The starting design is a 113-residue nanobody directed at a bacterial DUF6883 domain-containing protein. Residues are numbered sequentially along each chain, not by an antibody scheme.

Target sequence: MKIPNANKAVIDSEKLHNYILSPVHPVGRFKAAFFKKLGYSTNNWKVLEQDLRNQILSQNVNEVKLTRYGRKFIIKGFLRGPPKKTVQIVTVWAIIKGENIPRFITAYPGE

Starting nanobody: DVQLVESGGGLVQPGGSLRLSCAASESVSRLLMRAWYRQGPGEQRELVAVIARSGWTNYADSVKGRFTISRDNAKNMVYLLMSNLRPEDTAVYYCNRENDGPWGQGTQVTVSS

A model of the two together, with the target as the first chain:
């Protein structure tokens, strides 16, 4: 099963630039070093956005969790970064109750 | 529904060791990154250590070399082995998954002579 409305997914620039790629965010910085080794930094956050859209959202959903705010989708998939290094990551997406568009929540190393 | 339960805290002298445990219910996905946070007196909760399913880890600078996070995916357990404890490690320790969610009660660690 693919995530619904993948082509309309929202990936907030703040989630990429100020959180997951940020070397100073109190939580996100723990993941930023991993993404830096894969070729992503705050300087090229738009490349990460494009790679998530093209490479991750096309893959099958591994788990769907019902929450009181909607649905959470967990996608474990392969991501090939700019230096052509491929790793597996886990991404988390949400569709809020009453909406039909996935929103990017977070990502981190997979297997 | 209680999803995450911390245990293993206590009173210990400086230089001592403790092993914290985090039991997760089956409703907590084993695909998620797991984490230990701590909150000292009058402080904001801070991230201490993270571990991915693969065993990939990262630590706050203040605990590197002293703390070790580990996980047992079969039992849905996460651990924090704390060594060479210092008074500034005194805090309530919480386990969680990567996002905000319901926090457990935590487990108190007190490092005092």
């Amino acid at each position: 099963m693919k995530i619904p409305n993948a082509n309309k997914a929202v990936i907030d620039s703040e989630k990429l630039h100020n959180y997951i790629l940020s070397p100073v965010h109190p939580v996100g910085r723990f993941k930023a070093a991993f993404f830096k080794k894969l070729g992503y930094s705050t300087n090229n956050w738009k490349v990460l956005e494009q790679d998530l859209r093209n490479q991750i959202l096309s893959q099958n959903v591994n788990e769907v969790k019902l929450t009181r705010y909607g649905r959470k989708f967990i996608i474990k998939g392969f991501l090939r970064g700019p230096p052509k290094k491929t790793v597996q990551i886990v991404t988390v997406w949400a569709i809020i109750k009453g909406e039909n568009i996935p929103r990017f929540i977070t990502a981190y190393p997979g297997e | 529904d209680v999803q995450l339960v911390e245990s293993g805290g206590g009173l210990v002298q400086p230089g001592g060791s403790l092993r914290l445990s985090c039991a997760a219910s089956e409703s907590v996905s084993r695909l998620l990154m797991r984490a230990w946070y701590r909150q000292g007196p009058g402080e904001q909760r801070e991230l201490v250590a993270v571990i991915a399913r693969s065993g990939w880890t990262n630590y706050a600078d203040s605990v590197k070399g002293r703390f070790t996070i580990s996980r047992d995916n079969a039992k849905n357990m996460v651990y924090l082995l704390m060594s060479n404890l210092r008074p500034e490690d005194t805090a309530v320790y919480y386990c969680n998954r990567e996002n905000d969610g319901p926090w457990g009660q935590g487990t108190q660690v007190t490092v005092s002579s």

The binder's CDR1 lies against the target's strands. Leu31 packs against target Glu63, Ile74 and Lys76, Leu32 against Ile74, and Met33 against Tyr108, to which its backbone also hydrogen-bonds. Binder Ser29 and the backbone of Ser27 hydrogen-bond to target Glu63 and Lys65, respectively. Binder Leu47, Val50 and Asn58 gather around Phe30 in a target helix, and Trp56 rests on target Phe34 and Pro109. Binder Arg53 and Ser54 meet the target's terminal Glu111.

All structures and outcomes here are computed by a prediction model, not measured in an assay. At each step a script mutates the best binder so far, called the template.

Once Arg53→Tyr/Tyr59→Leu is adopted, the binder is predicted to bind more tightly. In CDR2, Arg53 gives up its packing and salt bridge with target Glu111 for a tyrosine that only grazes target Lys76. Position 59 brushes target Phe30 before and after, and binder Ala52 loses its packing on target Pro109. These contacts do not explain the gain. The double mutant becomes the template.

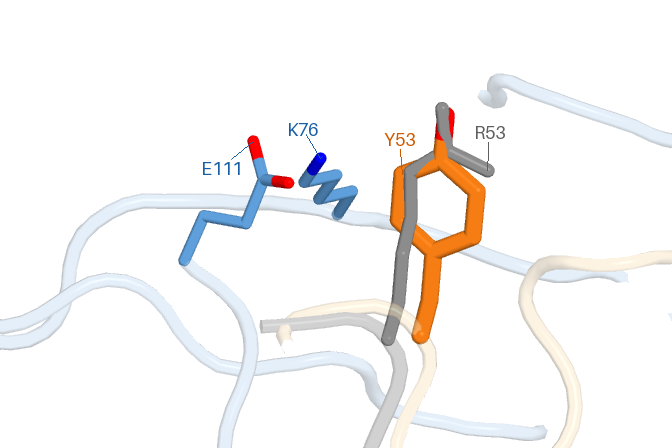
Arg53→Tyr beside target Lys76 and Glu111, with the old side chain gray, the new one orange and the target's residues blue. Here and below, any dashes link polar atoms that lie close in one sampled model; a bond that most other predictions lack is treated as absent in the text.

Glu98→Ile/Asp100→Arg lowers predicted affinity sharply, and the model cannot place the variant reliably. In the template's CDR3, Glu98 hydrogen-bonds to target Tyr19, packs against Val27 and forms a salt bridge with Lys31, while Asp100 pairs with target Lys72. Isoleucine cannot make those polar bonds, and arginine brings positive charge toward a lysine, so either could be responsible. The template is unchanged.

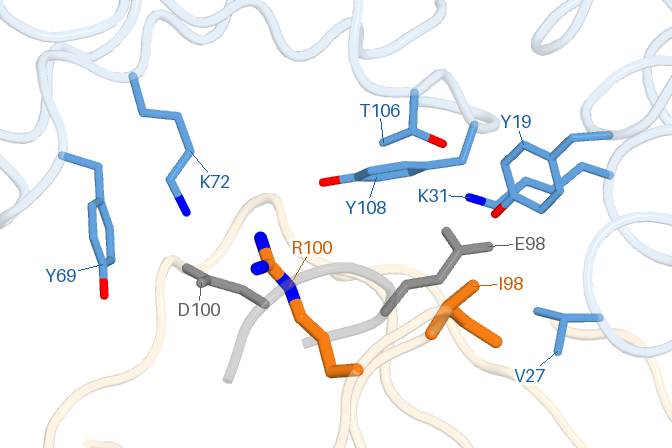
Glu98→Ile/Asp100→Arg among target residues including Tyr19, Val27, Lys31 and Lys72.

The next variant, Ser29→Phe/Asn58→Thr/Leu59→Trp/Glu98→Tyr, is probably a far worse binder by prediction, and has no dependable pose. It replaces binder Ser29, which hydrogen-bonds to target Glu63, and Asn58, which bonds to the backbone of target Phe30, and it enlarges the marginal contact at 59. It also removes the charge that Glu98 offers target Lys31. The loss cannot be assigned to one mutation, and none is kept.

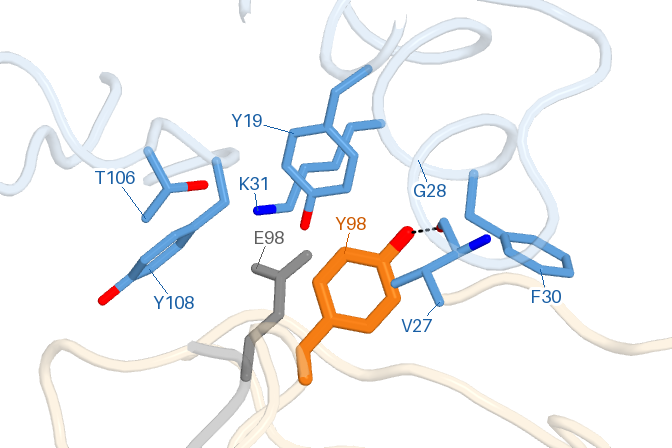
Glu98→Tyr with target Tyr19, Val27, Phe30, Lys31 and Tyr108.

The modelled binding of Leu32→Gly/Ala52→Val/Tyr53→Phe/Leu59→Gln falls far below the template's, with no credible complex. Binder positions 52, 53 and 59 touch the target only lightly in the template, whereas Leu32 packs against target Ile74. Glycine removes that hydrophobic cover and makes CDR1 more flexible, a plausible cause that this combination cannot isolate. The variant is discarded.

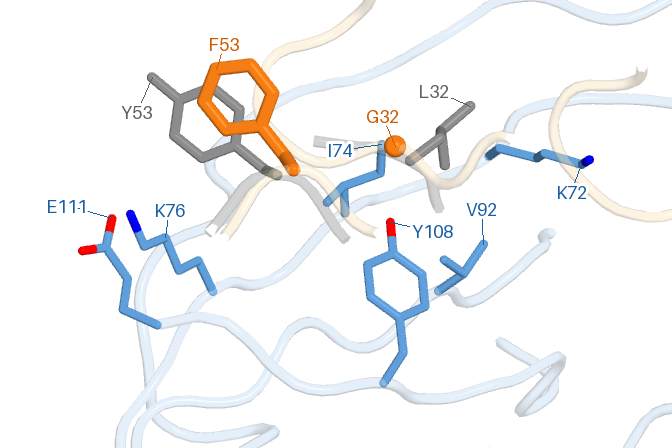
Leu32→Gly and Tyr53→Phe with target residues including Ile74, Lys76 and Glu111.

With Ser27→Val/Tyr53→Lys in place, the binder is expected to hold the target much more loosely. The backbone hydrogen bond from binder position 27 to target Lys65 disappears, and the valine finds no stable contact. Lys53 sits close to target Lys76, which the tyrosine merely grazed. Repulsion between the lysines may compound the lost bond, and the template stands.

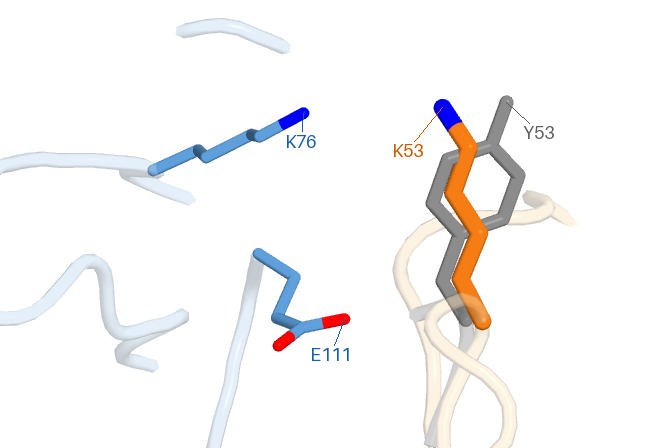
Tyr53→Lys near target Lys76 and Glu111.

The effect of Val50→Phe/Pro102→Thr is a large drop in predicted affinity. Binder Phe50 packs on target Phe30 as valine did, and position 102 still just reaches target Arg68. However, binder Asn58 loses its hydrogen bond to the Phe30 backbone, and Asp100 its salt bridge with target Lys72. The ring may be too bulky for this spot, although the CDR3 mutation could also contribute. Neither is retained.

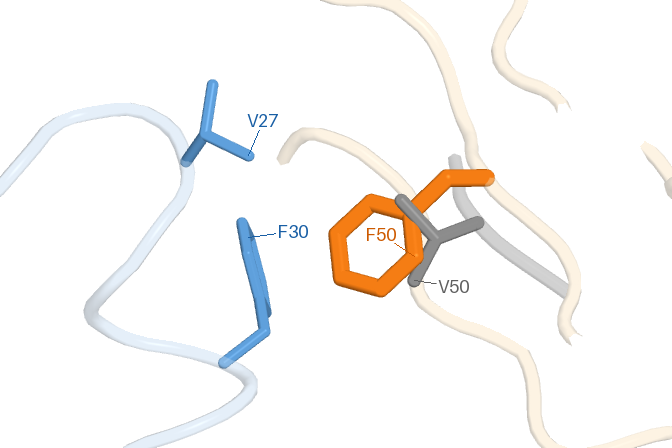
Val50→Phe with target Val27 and Phe30.

For Leu31→Ile/Asn99→Arg, the prediction is a much poorer binder whose position is unresolved. In the template, binder Leu31 packs against target Glu63 and Ile74 and hydrogen-bonds through its backbone to Tyr108. Isoleucine branches closer to the backbone and may disturb that fit. Equally, arginine puts a long, charged side chain where Asn99 only skims target Val27, Ile105 and Thr106. The template remains.

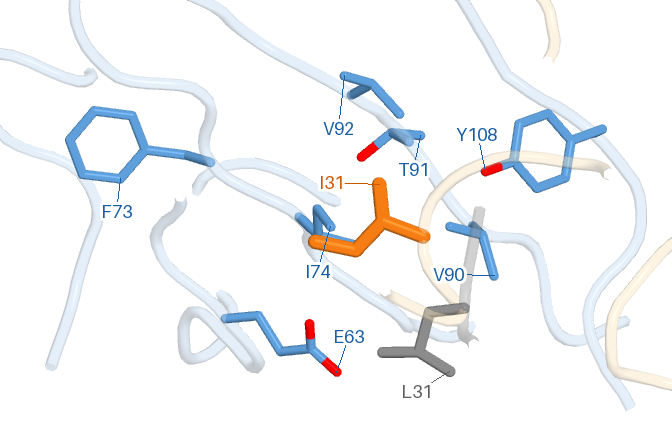
Leu31→Ile, laid onto the earlier design's pose, with target residues including Glu63, Ile74, Val90, Val92 and Tyr108.

In computed binding, Ser54→Ile/Asp100→Gly greatly underperforms the template and yields no trustworthy pose. A bulky hydrophobic residue replaces the small serine lying against target Glu111, and glycine removes the carboxylate paired with target Lys72. Crowding in CDR2 and a looser, less acidic CDR3 are both possible explanations. The pair is set aside.

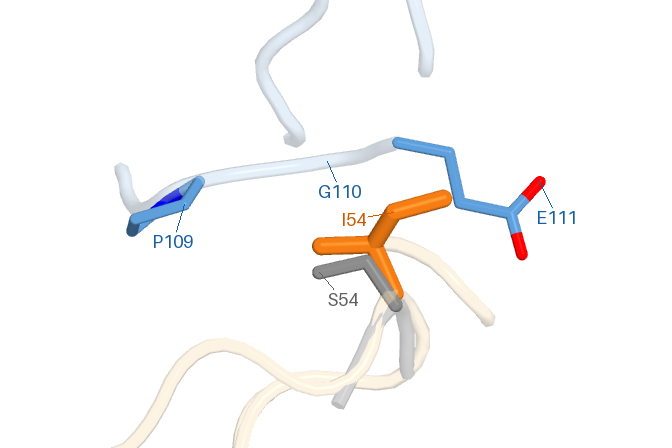
Ser54→Ile, laid onto the earlier design's pose, beside target Pro109, Gly110 and Glu111.

Once the binder carries Leu32→Tyr/Val50→Ile/Asn99→Gln/Gly101→Glu, its predicted binding tightens. Tyr32 preserves the packing on target Ile74 and also reaches Glu63, packing against it and hydrogen-bonding to it. Ile50 stays on target Phe30, Gln99 lightly touches target Lys72 and Val92, and Glu101 forms a salt bridge with target Lys65 where glycine had no stable contact.

Elsewhere, binder Asp1 also pairs with Lys65, and Leu31 and Met33 gain packing on target Lys76 and Pro109, respectively. Binder Ser29, Met33 and Glu98 lose their hydrogen bonds to target Glu63, Tyr108 and Tyr19. Tyrosine plausibly suits a patch where hydrophobic and acidic residues adjoin, but the gain belongs to the whole set, which becomes the template.

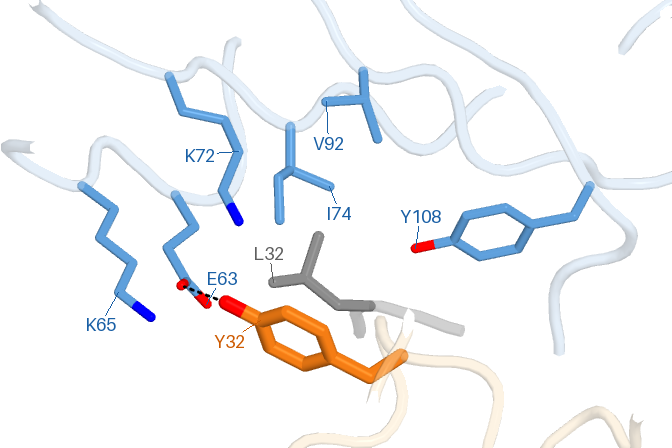
Leu32→Tyr with target residues including Glu63, Lys65, Lys72 and Ile74.

Met33→Ile/Asp100→Glu leaves predicted affinity about the same. Ile33 retains methionine's packing on target Tyr108 but not on Pro109, which binder Ala52 now contacts. Glu100 has no lasting contact in place of aspartate's salt bridge with target Lys72, suggesting that this particular bridge is dispensable here. With no clear gain, the template is kept.

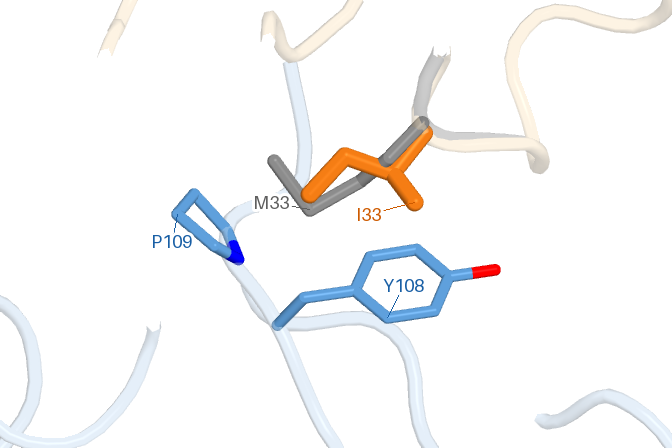
Met33→Ile beside target Tyr108 and Pro109.

Ser54→Gly/Pro102→Asp is probably a better binder, according to the model. Serine's packing on target Glu111 gives way to light contact with Gly110 and Glu111, and neither residue at 102 holds a steady contact. Binder Ala52 gains packing on target Pro109, Met33 trades Pro109 for target Lys31, and Asp1 loses its bridge to target Lys65. Glycine may let CDR2 settle, or the added acid may suit the nearby basic surface, but the contacts offer no clear explanation. Both mutations enter the template.

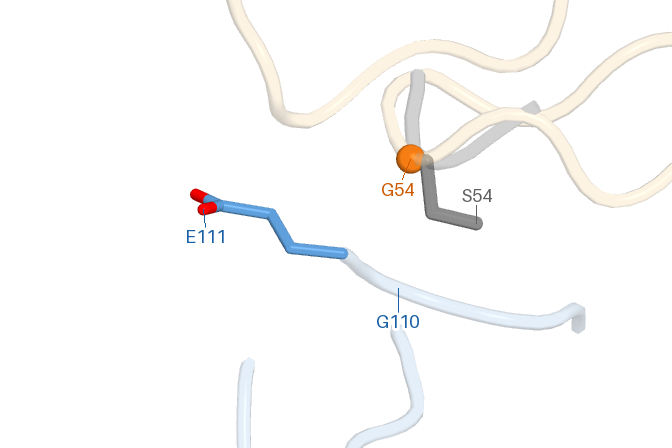
Ser54→Gly beside target Gly110 and Glu111.

The predicted binding of Ala52→Leu/Gly54→Pro/Glu98→Gln/Glu101→Ser trails the template's by a wide margin, and no reliable pose emerges. Leucine adds bulk where Ala52 meets target Pro109, and proline restricts the backbone at 54. Gln98 cannot form glutamate's salt bridge with target Lys31, and Ser101 removes an acid from the vicinity of target Arg68 and Lys72. Any of these could matter, and none is carried forward.

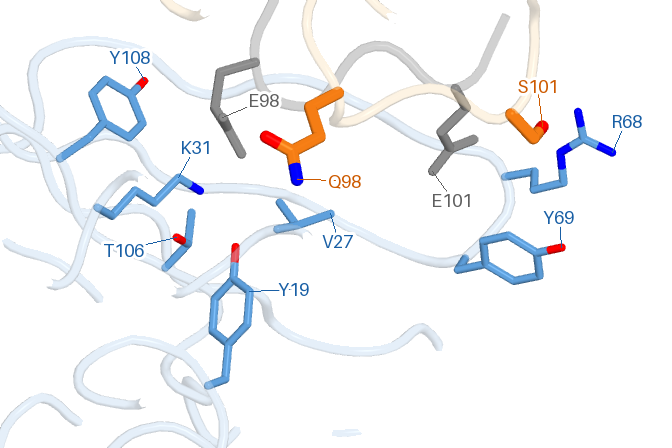
Glu98→Gln/Glu101→Ser, laid onto the earlier design's pose, with target residues including Lys31, Arg68, Tyr69 and Tyr108.

After Met33→Glu/Asp100→Trp, the modelled binding is much looser. Where methionine packed on target Lys31 and Tyr108, Glu33 forms a salt bridge with the former and keeps the latter, adding a backbone hydrogen bond. Trp100 packs on target Lys72, replacing a salt bridge that Asp100 makes with Lys65 in this template. The pose shifts: binder Ser29 and Tyr53 gain hydrogen bonds, but Arg30 loses its packing and salt bridge with target Glu111, and Leu31 leaves target Asn62. The new bonds apparently do not compensate, and the template stays.

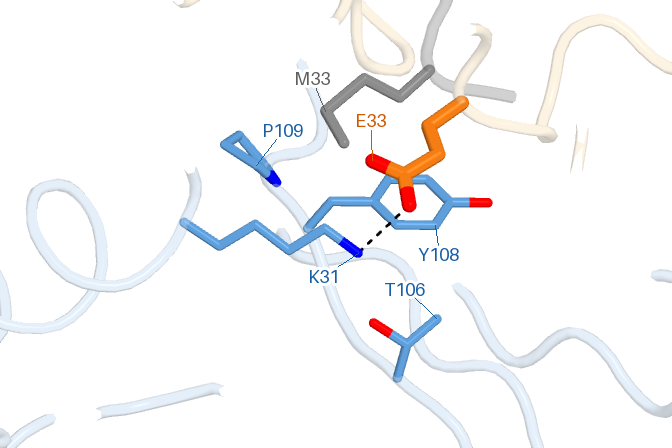
Met33→Glu with target Lys31, Thr106, Tyr108 and Pro109.

Met33→Gln/Asp100→Gly reduces expected affinity steeply. Gln33 packs on target Tyr108 but no longer on Lys31, Gly100 cannot pair with target Lys65, and binder Arg30 again loses target Glu111. Since Met33→Ile/Asp100→Glu is tolerated, hydrophobic character at 33, an acid at 100, or both may be what matters. The variant is dropped.

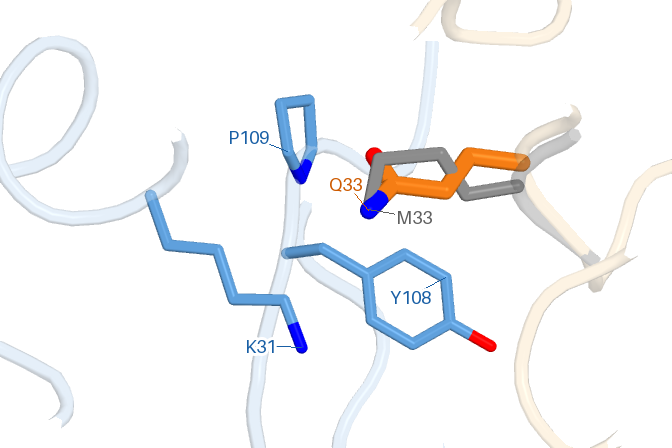
Met33→Gln with target Lys31, Tyr108 and Pro109.

The model marks Tyr32→Asp/Leu59→Trp as a much weaker binder. Asp32 loses tyrosine's hold on target Glu63 and Ile74, while position 59 still only brushes target Phe30. Binder Met33 and Ala52 also lose packing, despite gains such as a salt bridge between binder Asp102 and target Arg68. The likelier cause is the aspartate, which covers isoleucine poorly and shares the charge of Glu63. The template is retained.

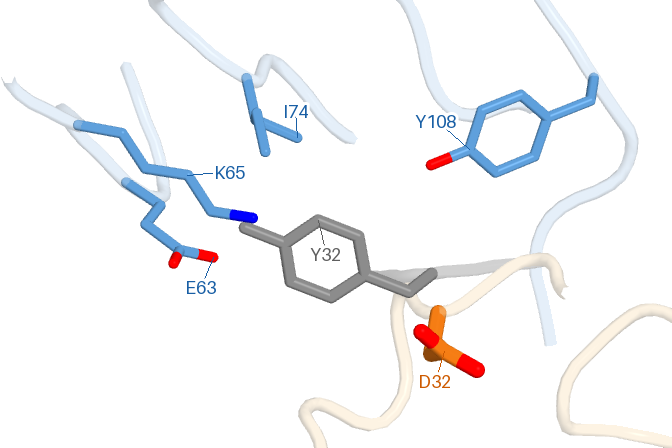
Tyr32→Asp with target Glu63, Lys65, Ile74 and Tyr108.

In predicted binding, Tyr53→Arg/Gly54→Ser falls well short of the template. Both starting residues return: Arg53 adds a salt bridge to the packing that tyrosine now makes on target Glu111, and Ser54 packs there too and hydrogen-bonds to the target Gly110 backbone. Binder Ser27, Ser29 and Met33 recover their original hydrogen bonds, but Arg30 loses Glu111 and Tyr32 loses its bond to target Glu63. The two arginines may compete for one glutamate, with Arg53 favoring a poorer arrangement. The reversion is not kept.

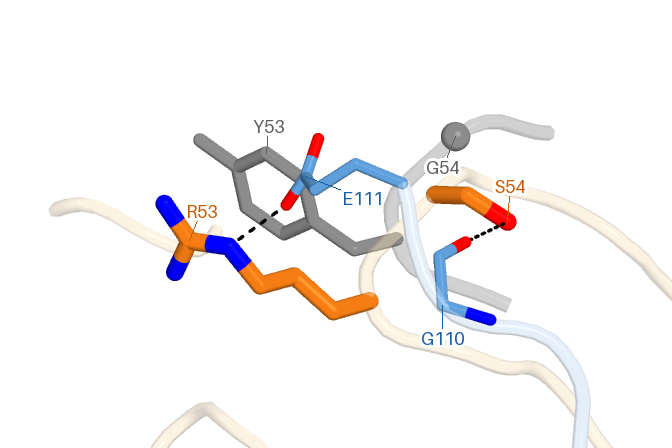
Tyr53→Arg/Gly54→Ser beside target Gly110 and Glu111.

The best design overall is therefore the template carrying Leu32→Tyr/Val50→Ile/Arg53→Tyr/Ser54→Gly/Tyr59→Leu/Asn99→Gln/Gly101→Glu/Pro102→Asp. It is predicted to bind far better than the starting nanobody, and its interface is modelled with confidence.

Final nanobody: DVQLVESGGGLVQPGGSLRLSCAASESVSRLYMRAWYRQGPGEQRELVAIIAYGGWTNLADSVKGRFTISRDNAKNMVYLLMSNLRPEDTAVYYCNREQDEDWGQGTQVTVSS

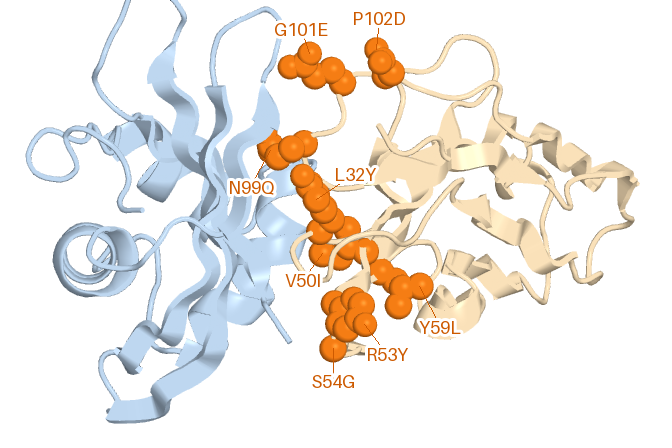
The whole final complex, with the target pale blue, the binder pale orange and the side chains that differ from the start shown as orange spheres.

The predictions favor a CDR1 that covers the target's strands, with leucine at 31 against Ile74 and its neighbors, tyrosine at 32 spanning Ile74 and Glu63, and methionine or isoleucine at 33 on Tyr108. Around target Phe30 they favor aliphatic residues at binder 47 and 50 and the hydrogen bond from Asn58, with Trp56 and a small Ala52 against target Pro109. Target Glu111 appears best served by binder Arg30, alongside tyrosine at 53 and glycine at 54. The favored CDR3 is acidic, with Glu98 facing target Lys31, Asp100 near Lys65, and Gln99 hydrogen-bonding to Lys72.

The predictions disfavor variants that put a positive charge at binder 53, glycine or aspartate at 32, a polar residue at 33, or phenylalanine at 50, and those that remove the acid at 98 or 100. Each of these was tried alongside other mutations, so they are cautions rather than isolated effects. A new salt bridge is not sufficient reason to keep a mutation, since the predicted outcome also depends on which contacts it displaces.